The surface that the binder covers on ribosomal protein L18e, a component of the 50S subunit taken here from the DPANN group, centres on a short strand near the C-terminus. Helices and lysine-rich loops flank it, so that exposed backbone, hydrophobic side chains and positive charges lie close together.

Target sequence: MKLRNFTDNSKKELILALKKQHVKDKKQLWLDLAKRLNKASRNMPAVNLKKIEQNTKENDIVIVAGKILSDGELSKKITLCSFNASESALDKIKEANCKYIGFDELMKLKKLNNVKIMA

Starting binder, an 80-residue miniprotein: MSDIKKLFEYFKEKIYKLIEKKAYIYVDDDNDDFELRYYDKNTNIYYYLQFDLDIYDEDEVKEQLEDFYKDFKELKEKNQ

This is the structural model for those sequences.
């Protein structure tokens, strides 16, 4: 968890940024993500690539308010965003030519209309 | 934007018939927004469909609503 190791302070800063984004653009997505990250501190969701592959189509945006794990394969070009990801998962995401982005970049996307939150 | 709102209400009714009103659908006059939120208990996946009409034209919105409805229908059939 070294690369995306958010301490309690970093997680709190992310939650506040999401709430601020919600106030700015009125989108419930940001408030929902802030709530999920706030409640996930002890029971962070873990989602394998297998579940992601089975429930996505080309160009989907998938958000995990938790950790992406490496079991499974990706065959579609999708965008993934999570709080954490295993090193093996990141390698597979890169090899599949998927885009892995942080929440800062997610909040800057102009067209963010069809989103799946997986847990 | 009367025509877009009619399109949203049409899809709202189609989606409600498919999932028996288990989704939250919001149409907002103040922001010209459409927001659909659906939670699938079987997969634990939360679906967000939303449009900012400053960015999307009518044809883009219609196409994406049709695609979303098709995906929703397939999902419903698989989870029956």
């Amino acid at each position: 968890m070294k690369l995306r190791n958010f301490t309690d302070n970093s997680k709190k800063e992310l939650i506040l940024a999401l709430k601020k984004q919600h106030v700015k653009d009125k989108k419930q997505l940001w408030l929902d993500l802030a709530k999920r990250l706030n409640k996930a501190s002890r029971n962070m969701p873990a989602v394998n690539l297998k579940k992601i592959e089975q429930n996505t189509k080309e160009n989907d945006i998938v958000i995990v308010a938790g950790k992406i794990l490496s079991d499974g394969e990706l065959s579609k070009k999708i965008t993934l965003c999570s709080f954490n990801a295993s090193e093996s998962a990141l390698d597979k995401i890169k090899e599949a030519n998927c885009k892995y982005i942080g929440f800062d970049e997610l909040m800057k996307l102009k067209k963010l209309n069809n989103v799946k939150i997986m847990a | 934007m009367s025509d877009i709102k009619k399109l949203f209400e049409y899809f709202k009714e189609k989606i409600y018939k498919l999932i028996e009103k288990k989704a939250y659908i919001y149409v907002d006059d103040d922001n010209d927004d459409f927001e659909l939120r659906y939670y699938d208990k079987n997969t634990n996946i939360y679906y967000y469909l939303q449009f900012d009409l400053d960015i999307y034209d009518e044809d883009e919105v219609k196409e994406q609503l049709e695609d979303f409805y098709k995906d929703f229908k397939e999902l419903k059939e698989k989870n029956q």

All structures and effects described here come from computation, and none has been measured in an experiment.

At the outset, the binder's third strand pairs with the target's, with backbone hydrogen bonds from binder Y46, Y48 and Q50 to target I117, V115 and N113, respectively. On the binder's second helix, E60 and D71 form salt bridges with target K111 and K57. Every mutation is made in the binder, and each mutant is compared with the baseline, the best design up to that point.

The mutation D52->L, on the third strand, is predicted to be tolerated, with no real gain. The aspartate has no lasting contact with the target, and the leucine only grazes target D25. A hydrophobic side chain probably has little to bury here, and the baseline stays as it is.

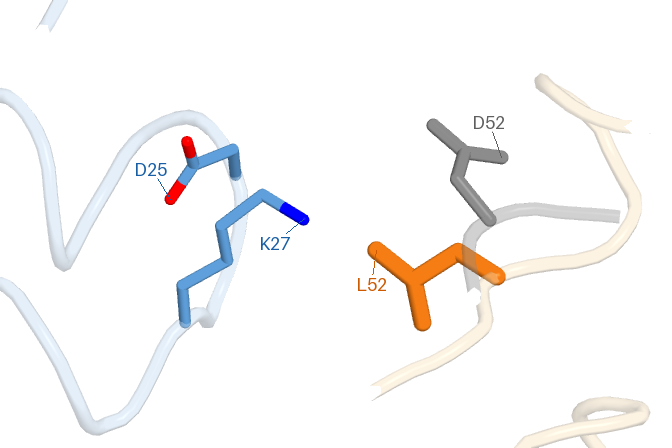
D52->L near target D25 and K27, with the old side chain in gray, the new one in orange and target residues in blue. Dashes in these pictures mark polar contacts in a single prediction; only those that persist from model to model count as bonds in the text.

With Y46->A, on the same strand, the modelled interaction gets stronger. Tyrosine lies against target I117 and also hydrogen-bonds to it through the backbone. Alanine gives up the packing but keeps the bond. The ring may have been crowding the site, since neighbouring binder Y48 now also reaches target Q28, D32 and I117. Y46->A enters the baseline.

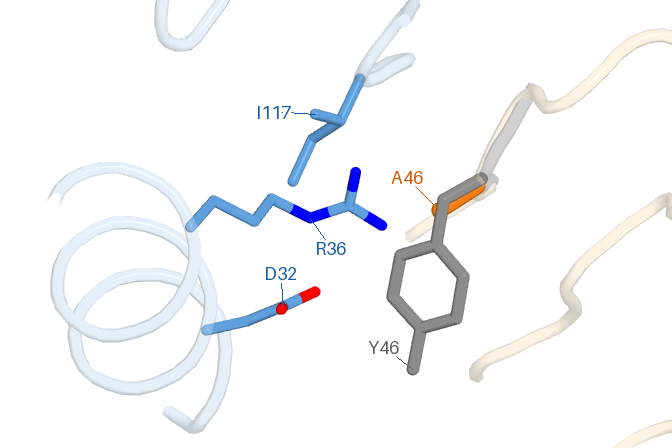
Y46->A with target D32, R36 and I117.

A mutant combining two loop mutations, T43->Y and Y56->Q, is expected to be a much weaker binder. In the baseline, T43 makes a backbone hydrogen bond to target K51, while Y56 rests on target K111 and N113 and hydrogen-bonds to the latter. The mutant cannot be placed on the target with confidence, so its contacts are unknown. Either mutation could be responsible, and both are dropped.

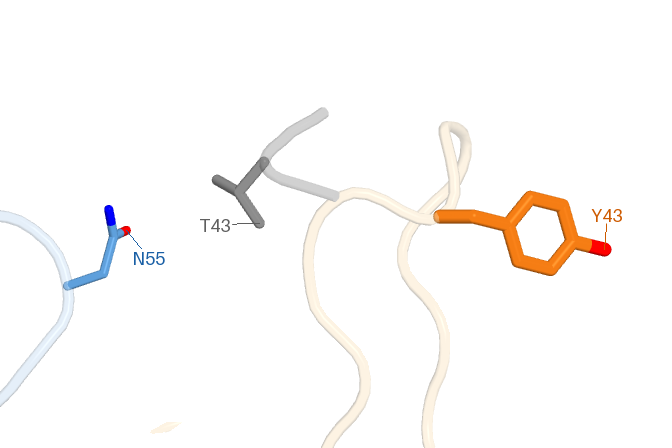
T43->Y near target N55, with the mutant overlaid on the earlier design's pose.

The pair Y48->M and Q64->Y is predicted to be damaging. From the third strand, Y48 fits among target Q28, L29, D32, V115 and I117, with a hydrogen bond to D32. Methionine keeps the strand pairing and the packing on L29 and I117, but lacks both the broad ring and the hydroxyl. On the second helix, the new tyrosine at 64 leans on target N113 where glutamine formed a hydrogen bond. Both losses may matter, and neither mutation is kept.

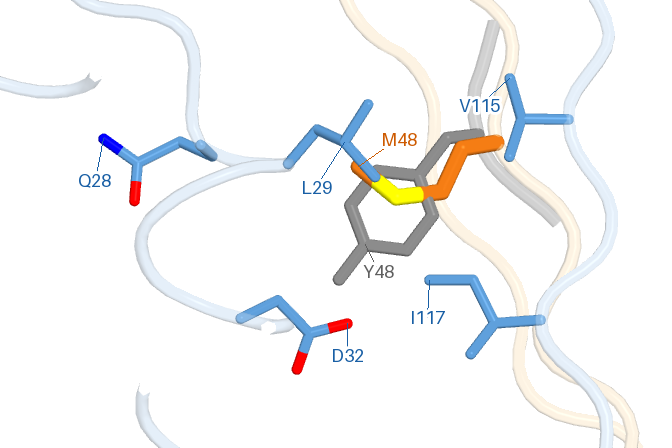
Y48->M with target Q28, L29, D32, V115 and I117.

Y47->W, in the middle of the paired strand, is predicted to be advantageous. Both rings lie against target K116, whose long aliphatic stem suits a nonpolar partner. The visible differences are on the binder's second helix: L75 now touches target N55 and K78 hydrogen-bonds to the backbone of target Q54, while D71 loses its salt bridge to target K57. The larger ring may shift how this helix sits. The baseline now carries A46 and W47.

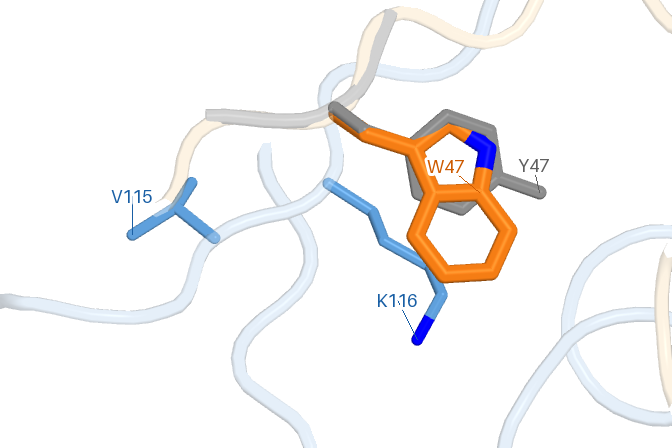
Y47->W with target V115 and K116.

When A46->Y, E60->D and N79->L are made together, the modelled interaction gets much weaker. The restored tyrosine keeps the backbone bond to target I117 and presses on target R36. D60, though shorter than glutamate, still pairs with target K111, but L79 cannot replace the hydrogen bond from N79 to target N55. Renewed bulk at 46 fits the earlier suggestion of crowding, although the three effects cannot be separated. The mutant is discarded.

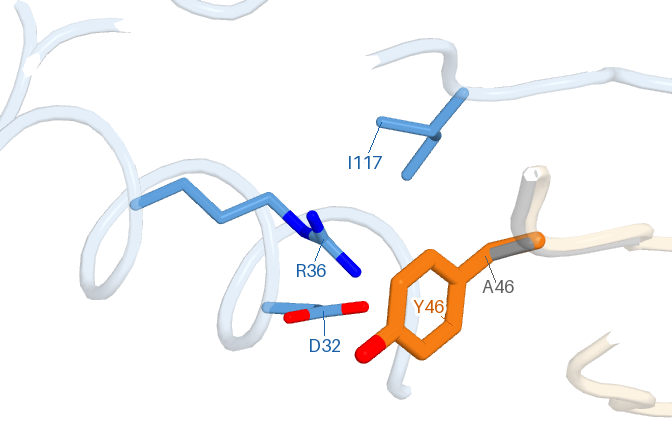
A46->Y with target D32, R36 and I117.

The mutant K5->R, altered in the first helix, is expected to be a weaker binder. Neither lysine nor arginine has a steady contact with the target, and binder D33 and E35 actually gain contacts with target K27 and Q28. The contacts do not explain this result, and K5 stays.

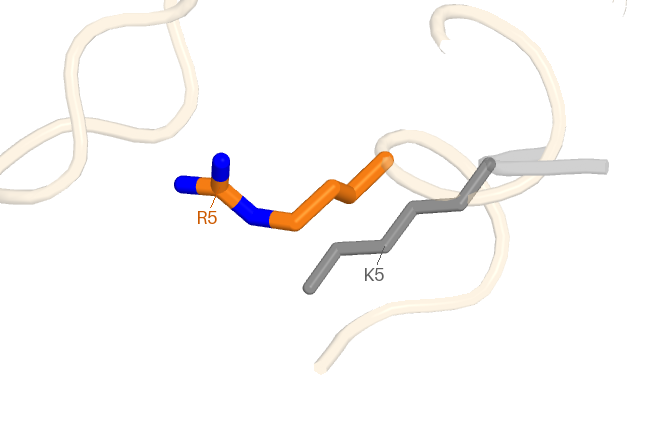
K5->R, with no target residue close enough to be drawn.

Combining I45->S, F51->A and L75->V is predicted to be damaging. I45, early in the third strand, nestles among target K51, N55, K116 and M118, whereas the small, polar serine only brushes its surroundings. Nearby, binder T43 and N44 lose their backbone bonds to target K51 and A119. The other mutations alter less at the interface: F51 had only a marginal contact with target N113, and V75 still meets target N55. Losing the isoleucine is the likeliest cause, though it is not tested alone. All three are set aside.

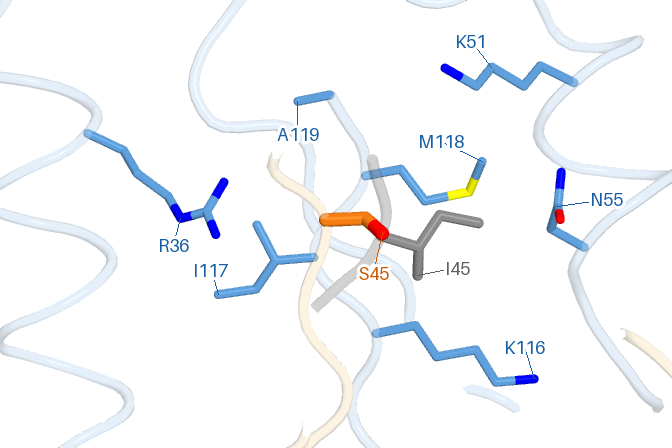
I45->S with target R36, K51, N55 and the stretch from K116 to A119.

With E60->N, Q64->F and F68->Y, all on the second helix, the modelled interaction gets weaker. Neutral N60 loses the salt bridge to target K111. F64 trades a hydrogen bond to target N113 for packing on N113 and N114, and Y68 lies more fully against target N114 than phenylalanine did. The added ring contacts apparently fail to make up for the polar ones, and the baseline is unchanged.

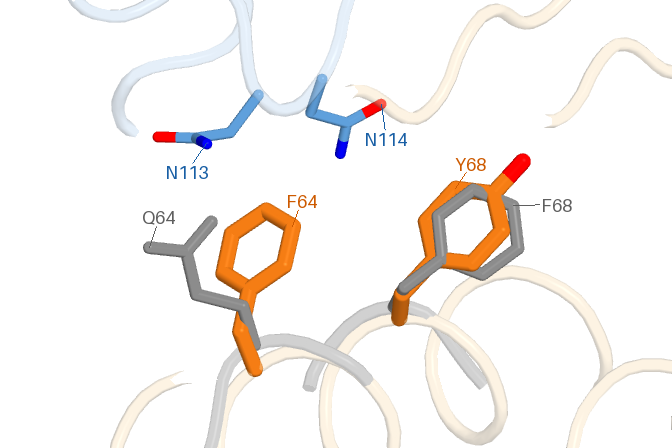
Q64->F and F68->Y with target N113 and N114.

The double mutant R37->N and A46->L is expected to be a weaker binder. On the second strand, R37 lies against target Q28, which the shorter asparagine hardly reaches. L46 keeps the backbone bond and adds packing on target I117, but binder Y48 loses its own contact with I117 and its hydrogen bond to target D32. A large residue at 46 may therefore compete with Y48, although the change at 37 could also contribute. Neither is retained.

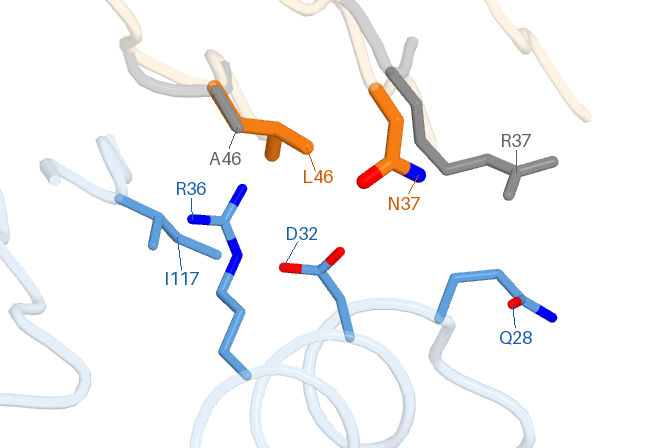
A46->L and R37->N with target Q28, D32, R36 and I117.

Together, W47->L, Q50->I and K78->R are predicted to be advantageous. Leucine still packs on target K116, so that contact needs no aromatic ring. Q50 offered a backbone bond to target N113; I50 bonds to the backbone of target L112 instead and settles against target K27, L29 and L112. On the second helix, R78 hydrogen-bonds to target N55, where lysine reached the backbone of Q54. The new hydrophobic packing at 50 is a plausible source of the gain, but the credit belongs to the group, and all three join the baseline.

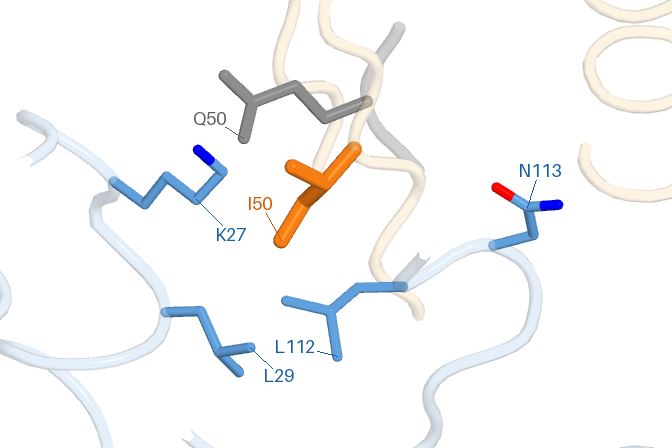
Q50->I with target K27, L29, L112 and N113.

D67->N, on the second helix, is predicted to be damaging. Aspartate is only just in reach of target K57, and asparagine of target N114. Elsewhere, binder Y56 loses a hydrogen bond to target N113, while binder E74 gains a salt bridge to target K57. Removing a negative charge near a lysine-rich surface may cost some attraction, but such faint contacts give no firm explanation. D67 remains.

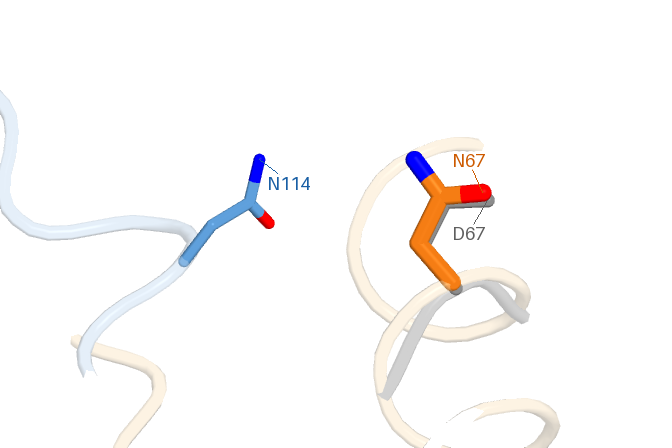
D67->N with target N114.

With Y24->R and D33->S, on the first and second strands, the modelled interaction is about as strong as before. Y24 packs on target Q28 and D33 skims target K27, and neither replacement holds a contact. However, binder Y26 takes over at Q28 and binder D52 forms a salt bridge with K27. Neighbours seem able to compensate at this edge, and the baseline is kept.

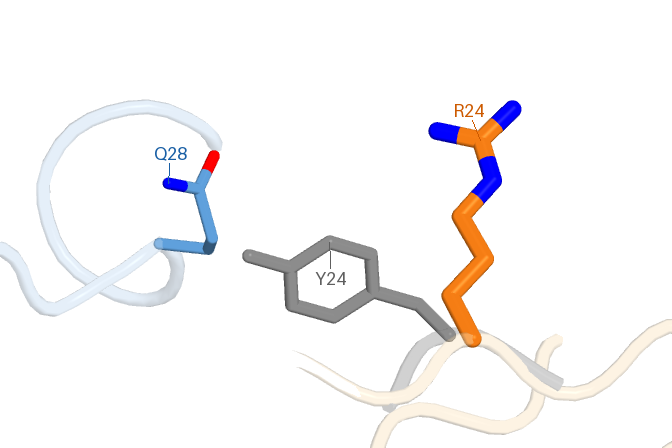
Y24->R with target Q28.

Q64->E is predicted to be tolerated, leaving the design about level with the baseline. Glutamine at this stage simply rests against target N113, and glutamate adds a hydrogen bond to it. An exposed bond may gain little over bonding to water. The mutation is not carried forward.

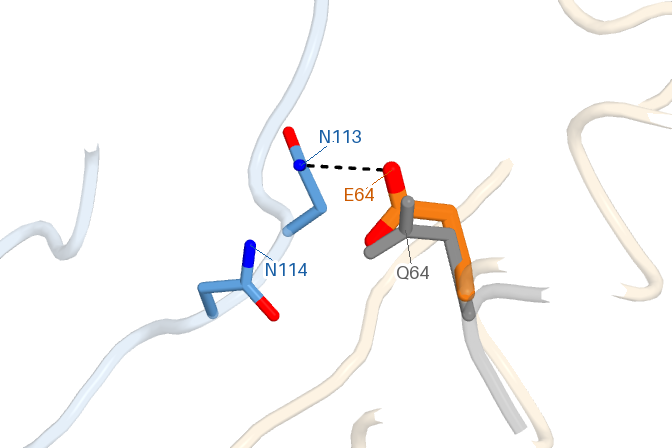
Q64->E with target N113 and N114.

The mutant with F51->V and D71->S is expected to be a stronger binder. On the third strand, valine gives up the phenylalanine's slight contact with target N113. On the second helix, D71 has salt bridges to target K57 and K116 in this baseline, while serine scarcely reaches either. The contacts do not account for the gain, though they show that these bridges are dispensable in this combination. Both mutations pass into the baseline.

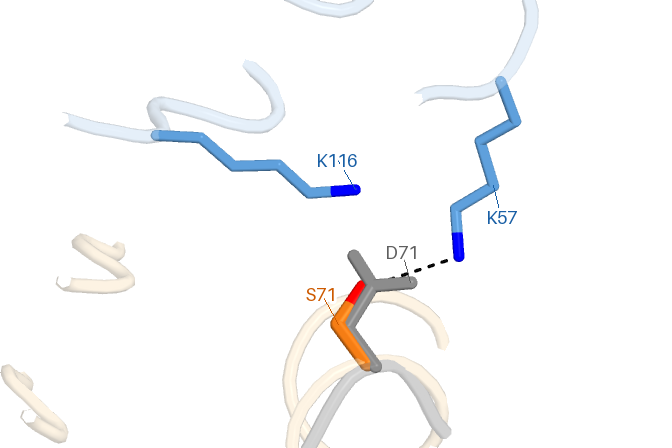
D71->S with target K57 and K116.

When I55->Y is paired with Q64->E, the modelled interaction gets weaker. In the loop after the third strand, I55 packs on target K111; tyrosine extends this to target K110 and adds a backbone bond to K111. E64 again hydrogen-bonds to target N113, but binder Y56 loses its bond to the backbone of target L112. Since Q64->E alone made little difference on the previous baseline, the bulkier Y55 is the likelier cause, perhaps by disturbing its neighbour. Neither mutation is adopted.

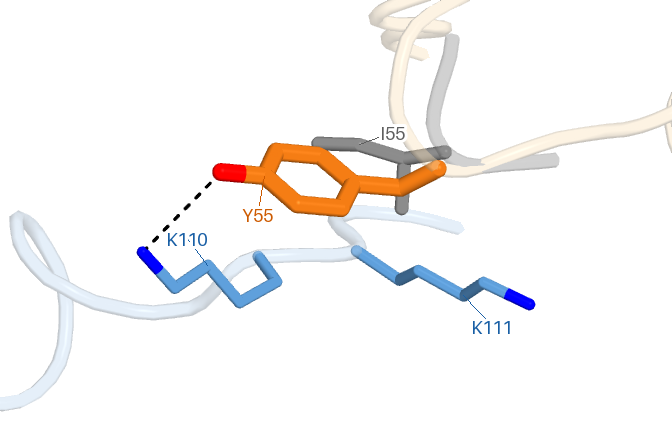
I55->Y with target K110 and K111.

The best design overall is thus the baseline carrying Y46->A, Y47->L, Q50->I, F51->V, D71->S and K78->R. It is expected to be a much stronger binder than the starting design, and its interface is modelled with confidence.

Final binder sequence: MSDIKKLFEYFKEKIYKLIEKKAYIYVDDDNDDFELRYYDKNTNIALYLIVDLDIYDEDEVKEQLEDFYKSFKELKERNQ

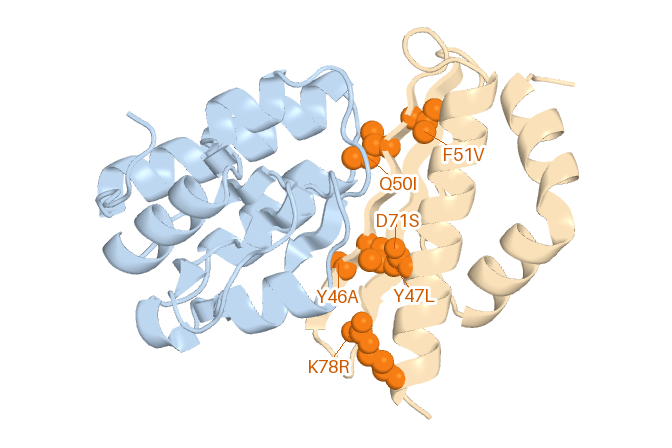
The final complex, with the target in pale blue, the binder in pale orange and side chains that differ from the start as orange spheres.

For this target, the predictions favor a paired strand in which binder positions 44, 46 and 48 make backbone bonds to target A119, I117 and V115. Along it, they favor isoleucine at 45 against target M118, a small residue at 46, and leucine or tryptophan at 47 against target K116. Tyrosine suits 48, where it covers target L29 and bonds to target D32, and isoleucine suits 50, beside target L29 and L112. Around this core, the preferred design holds target K111 with binder I55, Y56 and an acidic residue at 60, and reaches target Q54 and N55 with R78.

The changes to avoid, judging mostly from combined mutations, are bulk at 46 or 55, a small polar residue at 45, loss of the tyrosine at 48 or 56, aromatic rings at 43 or 64, and removal of the charge at 60 or 67. Extra contacts at the rim, even hydrogen bonds and salt bridges, do not reliably improve predicted binding.